The target was an IstB-like ATP-binding domain-containing protein from Coriobacteriales.

Target sequence: MGRAEVVLLISKTGCGKSFLCQALGNAACSKLIPTRYLRLADVFDRLNRSRAFDAASYYSFIDDLKSVQLLILDDFLTTPIATQNAVDLFEILEGCNEKVATLIASQLEPHEWYLWIEGESMADSILGRVASAARRYDLDGPDMRRYFAKDMPEL

Starting nanobody, numbered sequentially along the chain: QVQLVETGGGLVQTGGSLRLSCKASGRTDGIYSMGWFRQAPGKERDFVAKIRVVFGTTTYADSVKGRFTISRDNASNMVYLLMNNLKPEDTAVYYCAARVVYQGPSGGTYFEDYWGQGTQVTVSS

In silico complex, binder last:
């Protein structure tokens, strides 16, 4: 059992990104690996509503995200996030560091995420956590398009 | 590359107003922030105001708060500096600046700053 890794799936066209995320999630579940799939915007919506009810609801959701072996965050940073949600994101990534394997899927390059995070310091912290730890796969290459056009071989 | 062109400078009397404009062109999709700096003769270039492009957050030097307003037209990549209640000490060459984000070689992030050629503002007593 190696250390929990961060994997980046980048597709500027969006081709196959969500399909691959869902296929990986299904494969993990068929192997009884505790897995959570969420779109990042939905994570923030849930956190914002939980915070409005009480602190216990907020921390319970955060703990649920850290309780899995694989966390899949789809549509990563494709919309602007305010400082509060940037802090939430950093806390999630920090809490999952070396404990929860994390798959991040986005149509944007990591440097473009800078544009969508309100605070420069928080953007540095988030990118430092992701960029320094991540294995990156680009889904728009010719081989990946031919791969999806044929039956799905093992990854 | 980003190119910046300032307009709107000129001569104005104390207490008067001017509006500076800056047009950004070229590869503008990575602009993180835009702003204004000024340089009086014999002095270093000083910060005046900036605006964070995506969020619209503005920051001002203390010397211009309440008198100057920075704004941006999202559709045209235009940034404006409305300067009210001008004083002789506001006399300077005003420079538009843009900070652009790029991907570094190792997957990190770096910024590149672009500058216009400047426009003269002269406030007479």
């Amino acid at each position: 059992m190696g250390r929990a890794e961060v994997v980046l799936l980048i597709s500027k066209t969006g081709c196959g990104k969500s399909f691959l995320c869902q296929a990986l999630g299904n494969a993990a579940c068929s192997k009884l690996i505790p897995t959570r799939y969420l779109r990042l915007a939905d994570v923030f919506d849930r956190l914002n509503r939980s915070r409005a009810f009480d602190a216990a609801s907020y921390y319970s959701f955060i703990d649920d995200l850290k309780s899995v072996q694989l966390l899949i965050l789809d549509d990563f940073l494709t919309t602007p996030i305010a400082t509060q949600n940037a802090v939430d994101l950093f806390e999630i990534l920090e809490g999952c560091n070396e404990k929860v394997a994390t798959l991040i899927a986005s149509q944007l390059e990591p440097h473009e995420w800078y544009l969508w995070i309100e605070g420069e310091s928080m953007a540095d912290s988030i990118l430092g956590r992701v960029a320094s730890a991540a294995r990156r796969y680009d889904l728009d290459g010719p081989d990946m398009r031919r791969y999806f056009a044929k039956d799905m071989p093992e990854l | 590359q980003v190119q910046l062109v300032e307009t709107g400078g000129g001569l104005v009397q104390t207490g008067g107003s001017l509006r500076l404009s800056c047009k950004a062109s070229g590869r503008t999709d990575g602009i993180y922030s835009m702003g204004w700096f000024r340089q009086a003769p014999g002095k270093e270039r000083d910060f005046v105001a900036k605006i964070r492009v995506v969020f619209g957050t503005t920051t001002y030097a203390d010397s211009v708060k309440g008198r100057f307003t920075i704004s941006r037209d999202n559709a045209s990549n235009m940034v404006y500096l409305l300067m009210n209640n001008l004083k002789p000490e506001d006399t300077a060459v005003y420079y538009c600046a843009a900070r652009v984000v790029y991907q570094g070689p190792s997957g990190g992030t770096y910024f590149e700053d672009y500058w216009g050629q400047g426009t003269q503002v002269t406030v007479s007593s």

No experimental measurements were used, and all structures and binding effects are computational predictions.

The first mutant was Val101Pro + Gln103Thr, in CDR3, and the predicted call was better. Binder Val101 had rested against target Tyr114 and Leu115, whereas proline lay against His111 and Leu115 in the same helical region. Binder Gln103 had already touched and hydrogen-bonded to target His111, and threonine added hydrogen bonds involving both backbones. Elsewhere, binder Thr57 gained a hydrogen bond to target Glu118. A stiffer loop, better anchored on His111, may explain the gain, although neither mutation was tested alone. Both were carried forward.

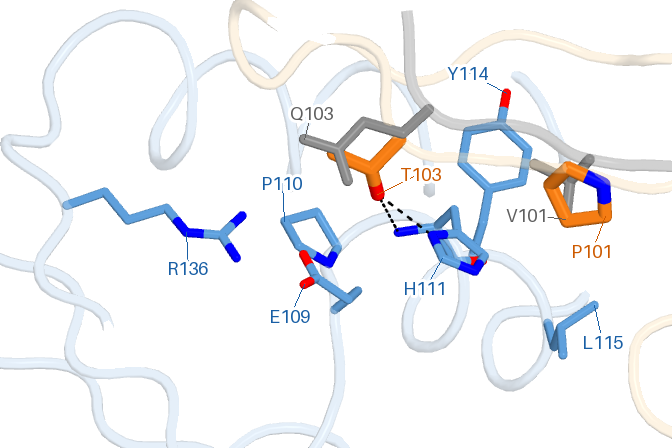
Val101Pro + Gln103Thr near target His111, Tyr114 and Leu115, with old side chains gray, new ones orange and target residues blue. The close-ups each come from a single predicted structure, whose polar contacts are dashed; a bond that most other predictions lack is treated as absent in the text.

With the running best as the baseline, Phe55Lys in CDR2 sharply lowered predicted affinity. The phenylalanine had packed against target Pro80, Trp116, Ile117 and Glu118, a largely nonpolar patch formed mostly by loops. The mutant could not be placed reliably on the target, suggesting that a flexible, charged chain was a poor substitute for the ring, even with a glutamate nearby.

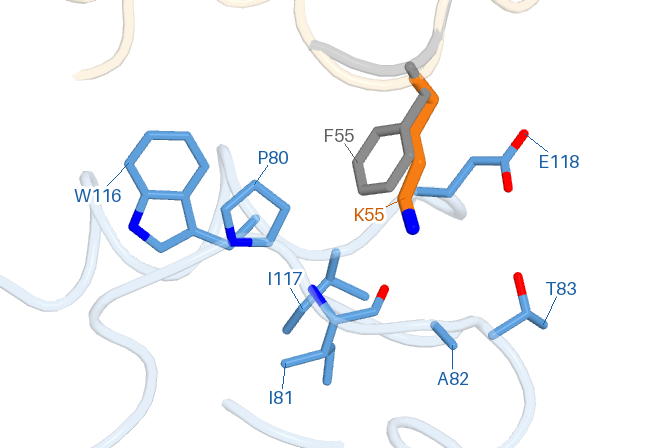
Phe55Lys laid onto the earlier pose, beside target Pro80, Trp116, Ile117 and Glu118.

For the Tyr32Trp mutant, in CDR1, the computed strength of binding shrank. Tryptophan kept the tyrosine's packing on target Tyr114 and Leu115 and also reached Glu120. The larger ring thus touched more of the target without benefit, and the contacts did not explain the decline.

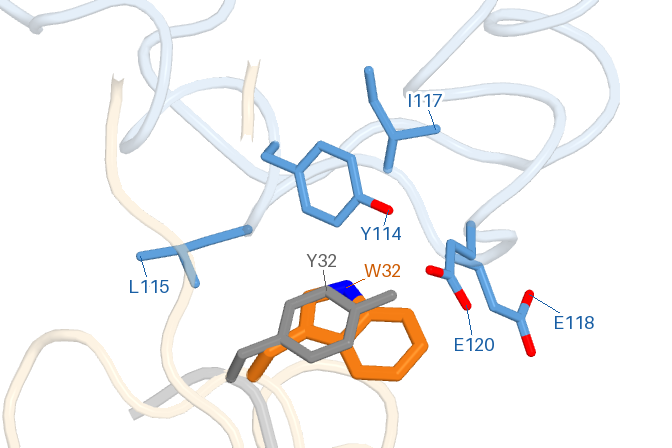
Tyr32Trp beside target Tyr114, Leu115 and Glu120.

In silico, the affinity of Tyr32Lys declined relative to the running best. Lysine still touched target Tyr114, formed a salt bridge with Glu120 and hydrogen-bonded to the backbone of Leu155, but it lost Leu115. The pose shifted: binder Lys50 and Arg52 also paired with Glu120, and Arg52 lost its hydrogen bond to the Leu115 backbone. The new salt bridges apparently did not compensate for the displacement and lost packing.

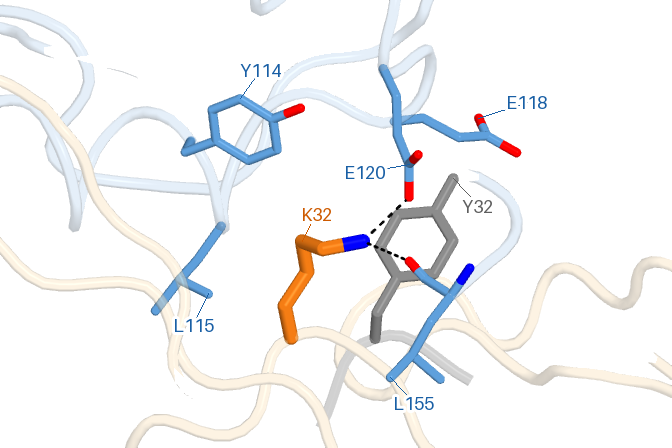
Tyr32Lys with target Tyr114, Leu115, Glu120 and Leu155.

There was reason to expect that Tyr32Met + Phe111Tyr would make binding much weaker. Binder Tyr32 and Phe111, the latter in CDR3, had both leaned on target Tyr114. One mutation removed a ring and the other added a hydroxyl to one. No dependable pose emerged, and the loss could not be assigned to either.

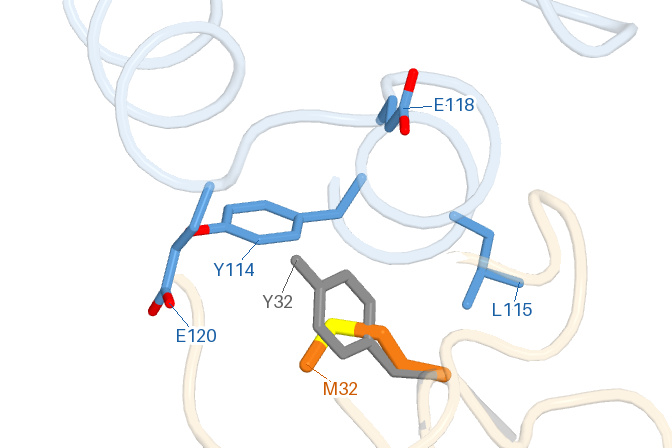
Tyr32Met laid onto the earlier pose, near target Tyr114, Leu115 and Glu120.

Val54Thr + Thr109Leu left predicted binding basically where it was. In CDR2, Thr54 kept the valine's packing on target Pro80 and Trp116 and added a hydrogen bond to the Leu115 backbone. In CDR3, Leu109 extended the threonine's contacts with target His111 and Tyr114 to Pro110, Leu127 and Ala131. However, binder Thr103 lost its packing and backbone hydrogen bonds with His111, so gains and losses may have cancelled. The pair was not retained.

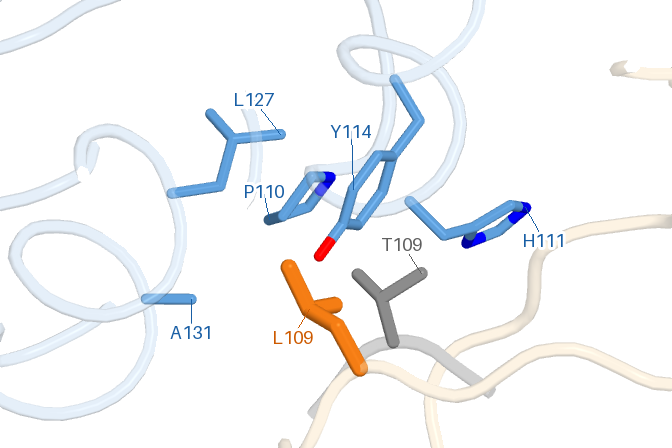
Thr109Leu among target Pro110, His111, Tyr114, Leu127 and Ala131.

For Phe55Asp, the predicted call was far worse. The ring that had covered target Pro80, Trp116, Ile117 and Glu118 gave way to a short acidic side chain, and no credible complex was obtained. Aspartate probably offered too little nonpolar surface, and its charge may also have been unwelcome near Glu118.

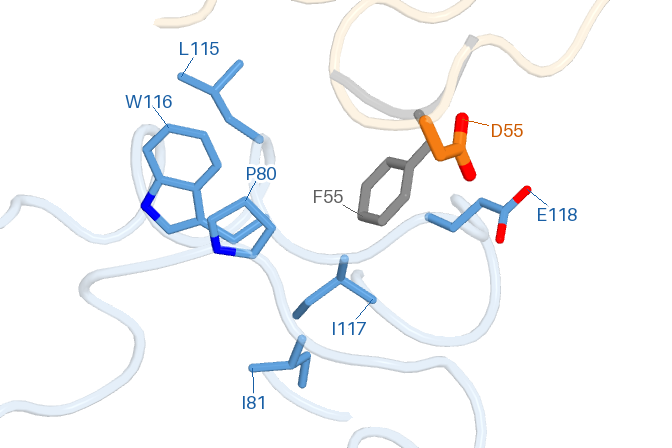
Phe55Asp laid onto the earlier pose, near target Pro80, Trp116, Ile117 and Glu118.

Measured against the running best, Phe55Val + Thr109His greatly lowered computed affinity. Valine kept binder position 55 nonpolar but was much smaller, while histidine put a ring where Thr109 had met target His111 and Tyr114. The binding mode was unresolved. Loss of the phenylalanine would fit the lysine and aspartate results, but a contribution from histidine could not be excluded.

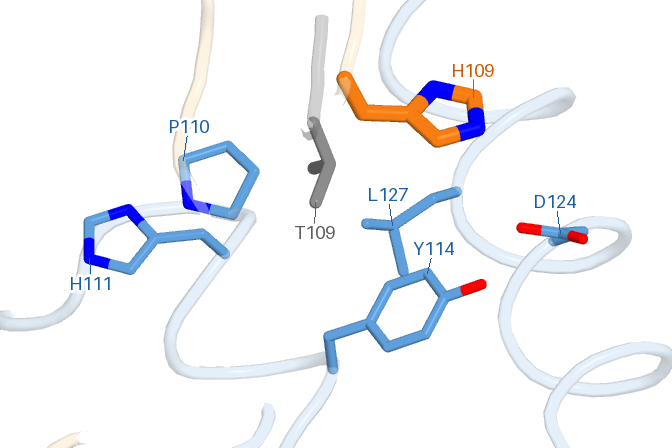
Thr109His laid onto the earlier pose, near target Pro110, His111, Tyr114 and Leu127.

For Tyr32Pro, the modelled strength of binding fell. Proline only grazed target Tyr114 and Leu115, where tyrosine had packed, and binder Pro101 also lost Leu115. Binder Lys50 gained a salt bridge with target Glu120, while Arg52 moved its hydrogen bond from the Leu115 backbone to that of Tyr114 and packed on Glu120. Thinner coverage of the Tyr114 and Leu115 side chains was a plausible cause of the decline.

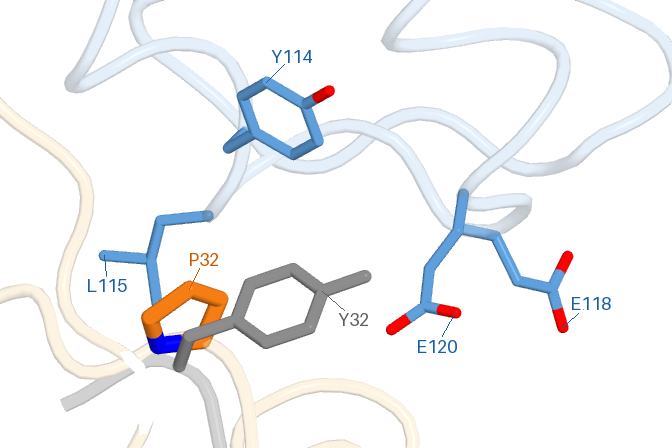
Tyr32Pro beside target Tyr114, Leu115 and Glu120.

In silico, the affinity of Tyr32Asp improved over the running best. Aspartate preserved packing on target Tyr114 and Leu115, although it brought a like charge close to Glu120. Binder Lys50 and Arg52 rearranged as they had with proline, and binder Thr57 lost its hydrogen bond to target Glu118. Gaining the Lys50–Glu120 salt bridge while keeping the packing may have outweighed the repulsion. Asp32 was carried forward.

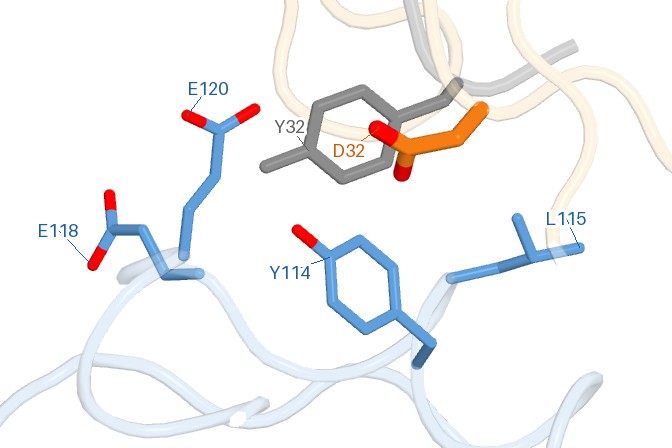
Tyr32Asp beside target Tyr114, Leu115 and Glu120.

Phe55Arg + Tyr102Gln was expected to make binding much weaker. Binder Tyr102, in CDR3, had only brushed target His111, whereas Phe55 had packed on the patch around target Trp116. The mutant had no well-defined pose. Replacing the ring with another charged chain was the likelier cause, although the two mutations were not separated.

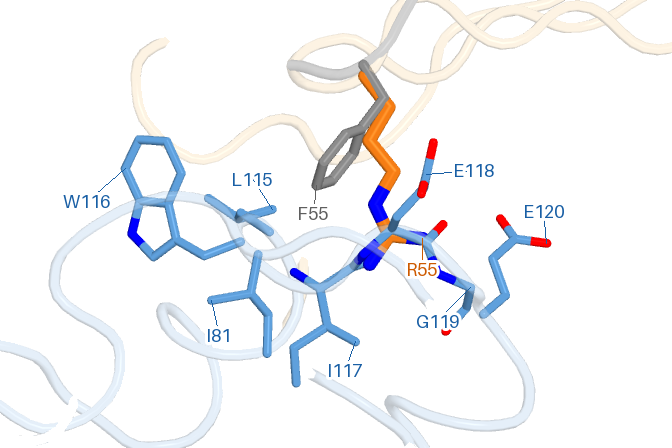
Phe55Arg laid onto the earlier pose, near target Trp116, Ile117 and Glu118.

Pro101Thr pushed predicted binding steeply downward. In the running best, the proline had contacted target His111, Tyr114 and Leu115. Threonine kept the first two and hydrogen-bonded to the His111 backbone, but it lost Leu115, which the original valine had also touched. Nonpolar contact with that leucine, and perhaps the rigidity of proline, seemed to be worth more than the added hydrogen bond.

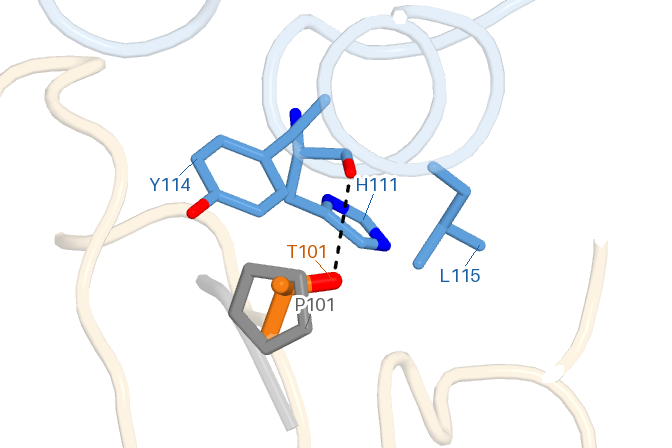
Pro101Thr beside target His111, Tyr114 and Leu115.

For Phe111Ser, the predicted call was worse. The binder's phenylalanine had lain against target Tyr114, and the small, polar serine made no lasting contact with the target. The loss of packing between the two aromatic residues was the simplest explanation.

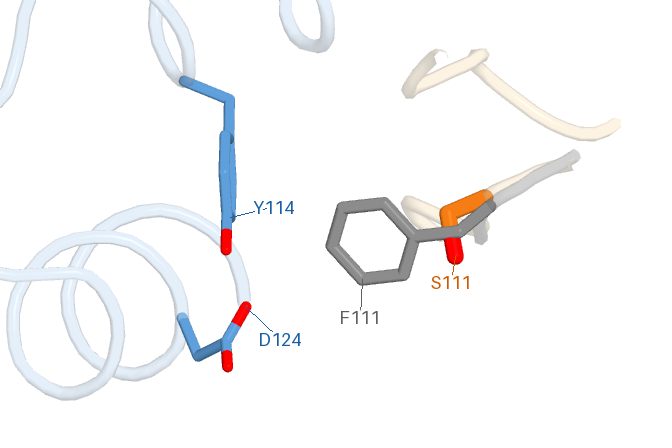
Phe111Ser near target Tyr114 and Asp124.

With the running best as the baseline, Gly107Asn in CDR3 raised predicted affinity. Glycine had made only marginal contact with target Ala131. Asparagine packed on that helix residue and hydrogen-bonded to Arg136 on a target strand. Binder Thr103 also regained packing on target His111, while Pro101 lost Tyr114. The gain probably came from placing a side chain where there had been none, with an amide suited to accepting a hydrogen bond from arginine. Asn107 was carried forward.

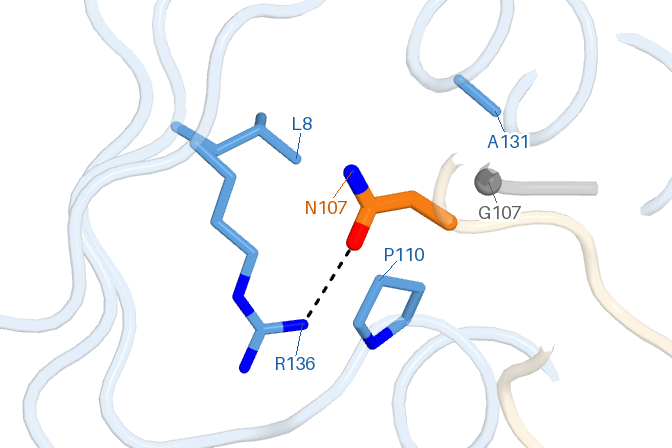
Gly107Asn with target Pro110, Ala131 and Arg136.

For the reversion Asp32Tyr, the computed strength of binding stayed about the same. Tyrosine packed on target Tyr114 and Leu115 as aspartate had, without the like charge near Glu120. Hydrogen bonds from binder Arg52 to the target Leu115 backbone and from binder Thr57 to target Glu118 returned, while the Lys50–Glu120 salt bridge disappeared. The two arrangements appeared roughly equivalent once Asn107 was present, so the earlier advantage of aspartate may have depended on context. Asp32 was kept.

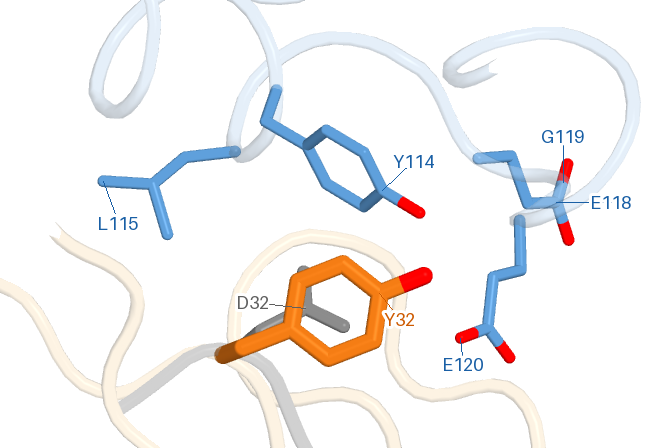
Asp32Tyr beside target Tyr114, Leu115, Glu118 and Glu120.

The best design overall carried Tyr32Asp + Val101Pro + Gln103Thr + Gly107Asn. It was predicted to bind far better than the starting nanobody, with moderate confidence in the modelled interface.

Final sequence: QVQLVETGGGLVQTGGSLRLSCKASGRTDGIDSMGWFRQAPGKERDFVAKIRVVFGTTTYADSVKGRFTISRDNASNMVYLLMNNLKPEDTAVYYCAARVPYTGPSNGTYFEDYWGQGTQVTVSS

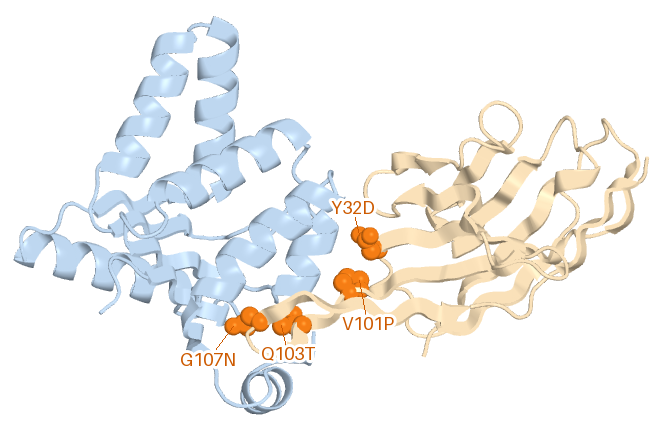
The final complex, with the target pale blue, the binder pale orange and side chains that differ from the start as orange spheres.

Overall, the predictions favored close packing on two neighboring target surfaces. At the patch of Pro80, Ile81, Trp116, Ile117 and Glu118, they favored phenylalanine at binder position 55, since every mutant with a charged or smaller residue there lacked a reliable pose. On the helical surface of His111, Tyr114 and Leu115, they favored binder Pro101 against the leucine, the aromatic Phe111 against the tyrosine, and aspartate or tyrosine at position 32 touching both.

Around this core, the favored polar contacts were binder Thr103 with target His111, Asn107 with target Arg136, and Arg52 with the target backbone at Tyr114, Ile117 and Glu118. The salt bridge from binder Lys50 to target Glu120 appeared dispensable, and binder positions 54 and 109 tolerated threonine and leucine as a pair. The predictions argued against tryptophan, lysine or proline at binder position 32, threonine at 101 and serine at 111, and more generally against giving up packing on target Tyr114 and Leu115 for an extra hydrogen bond or salt bridge.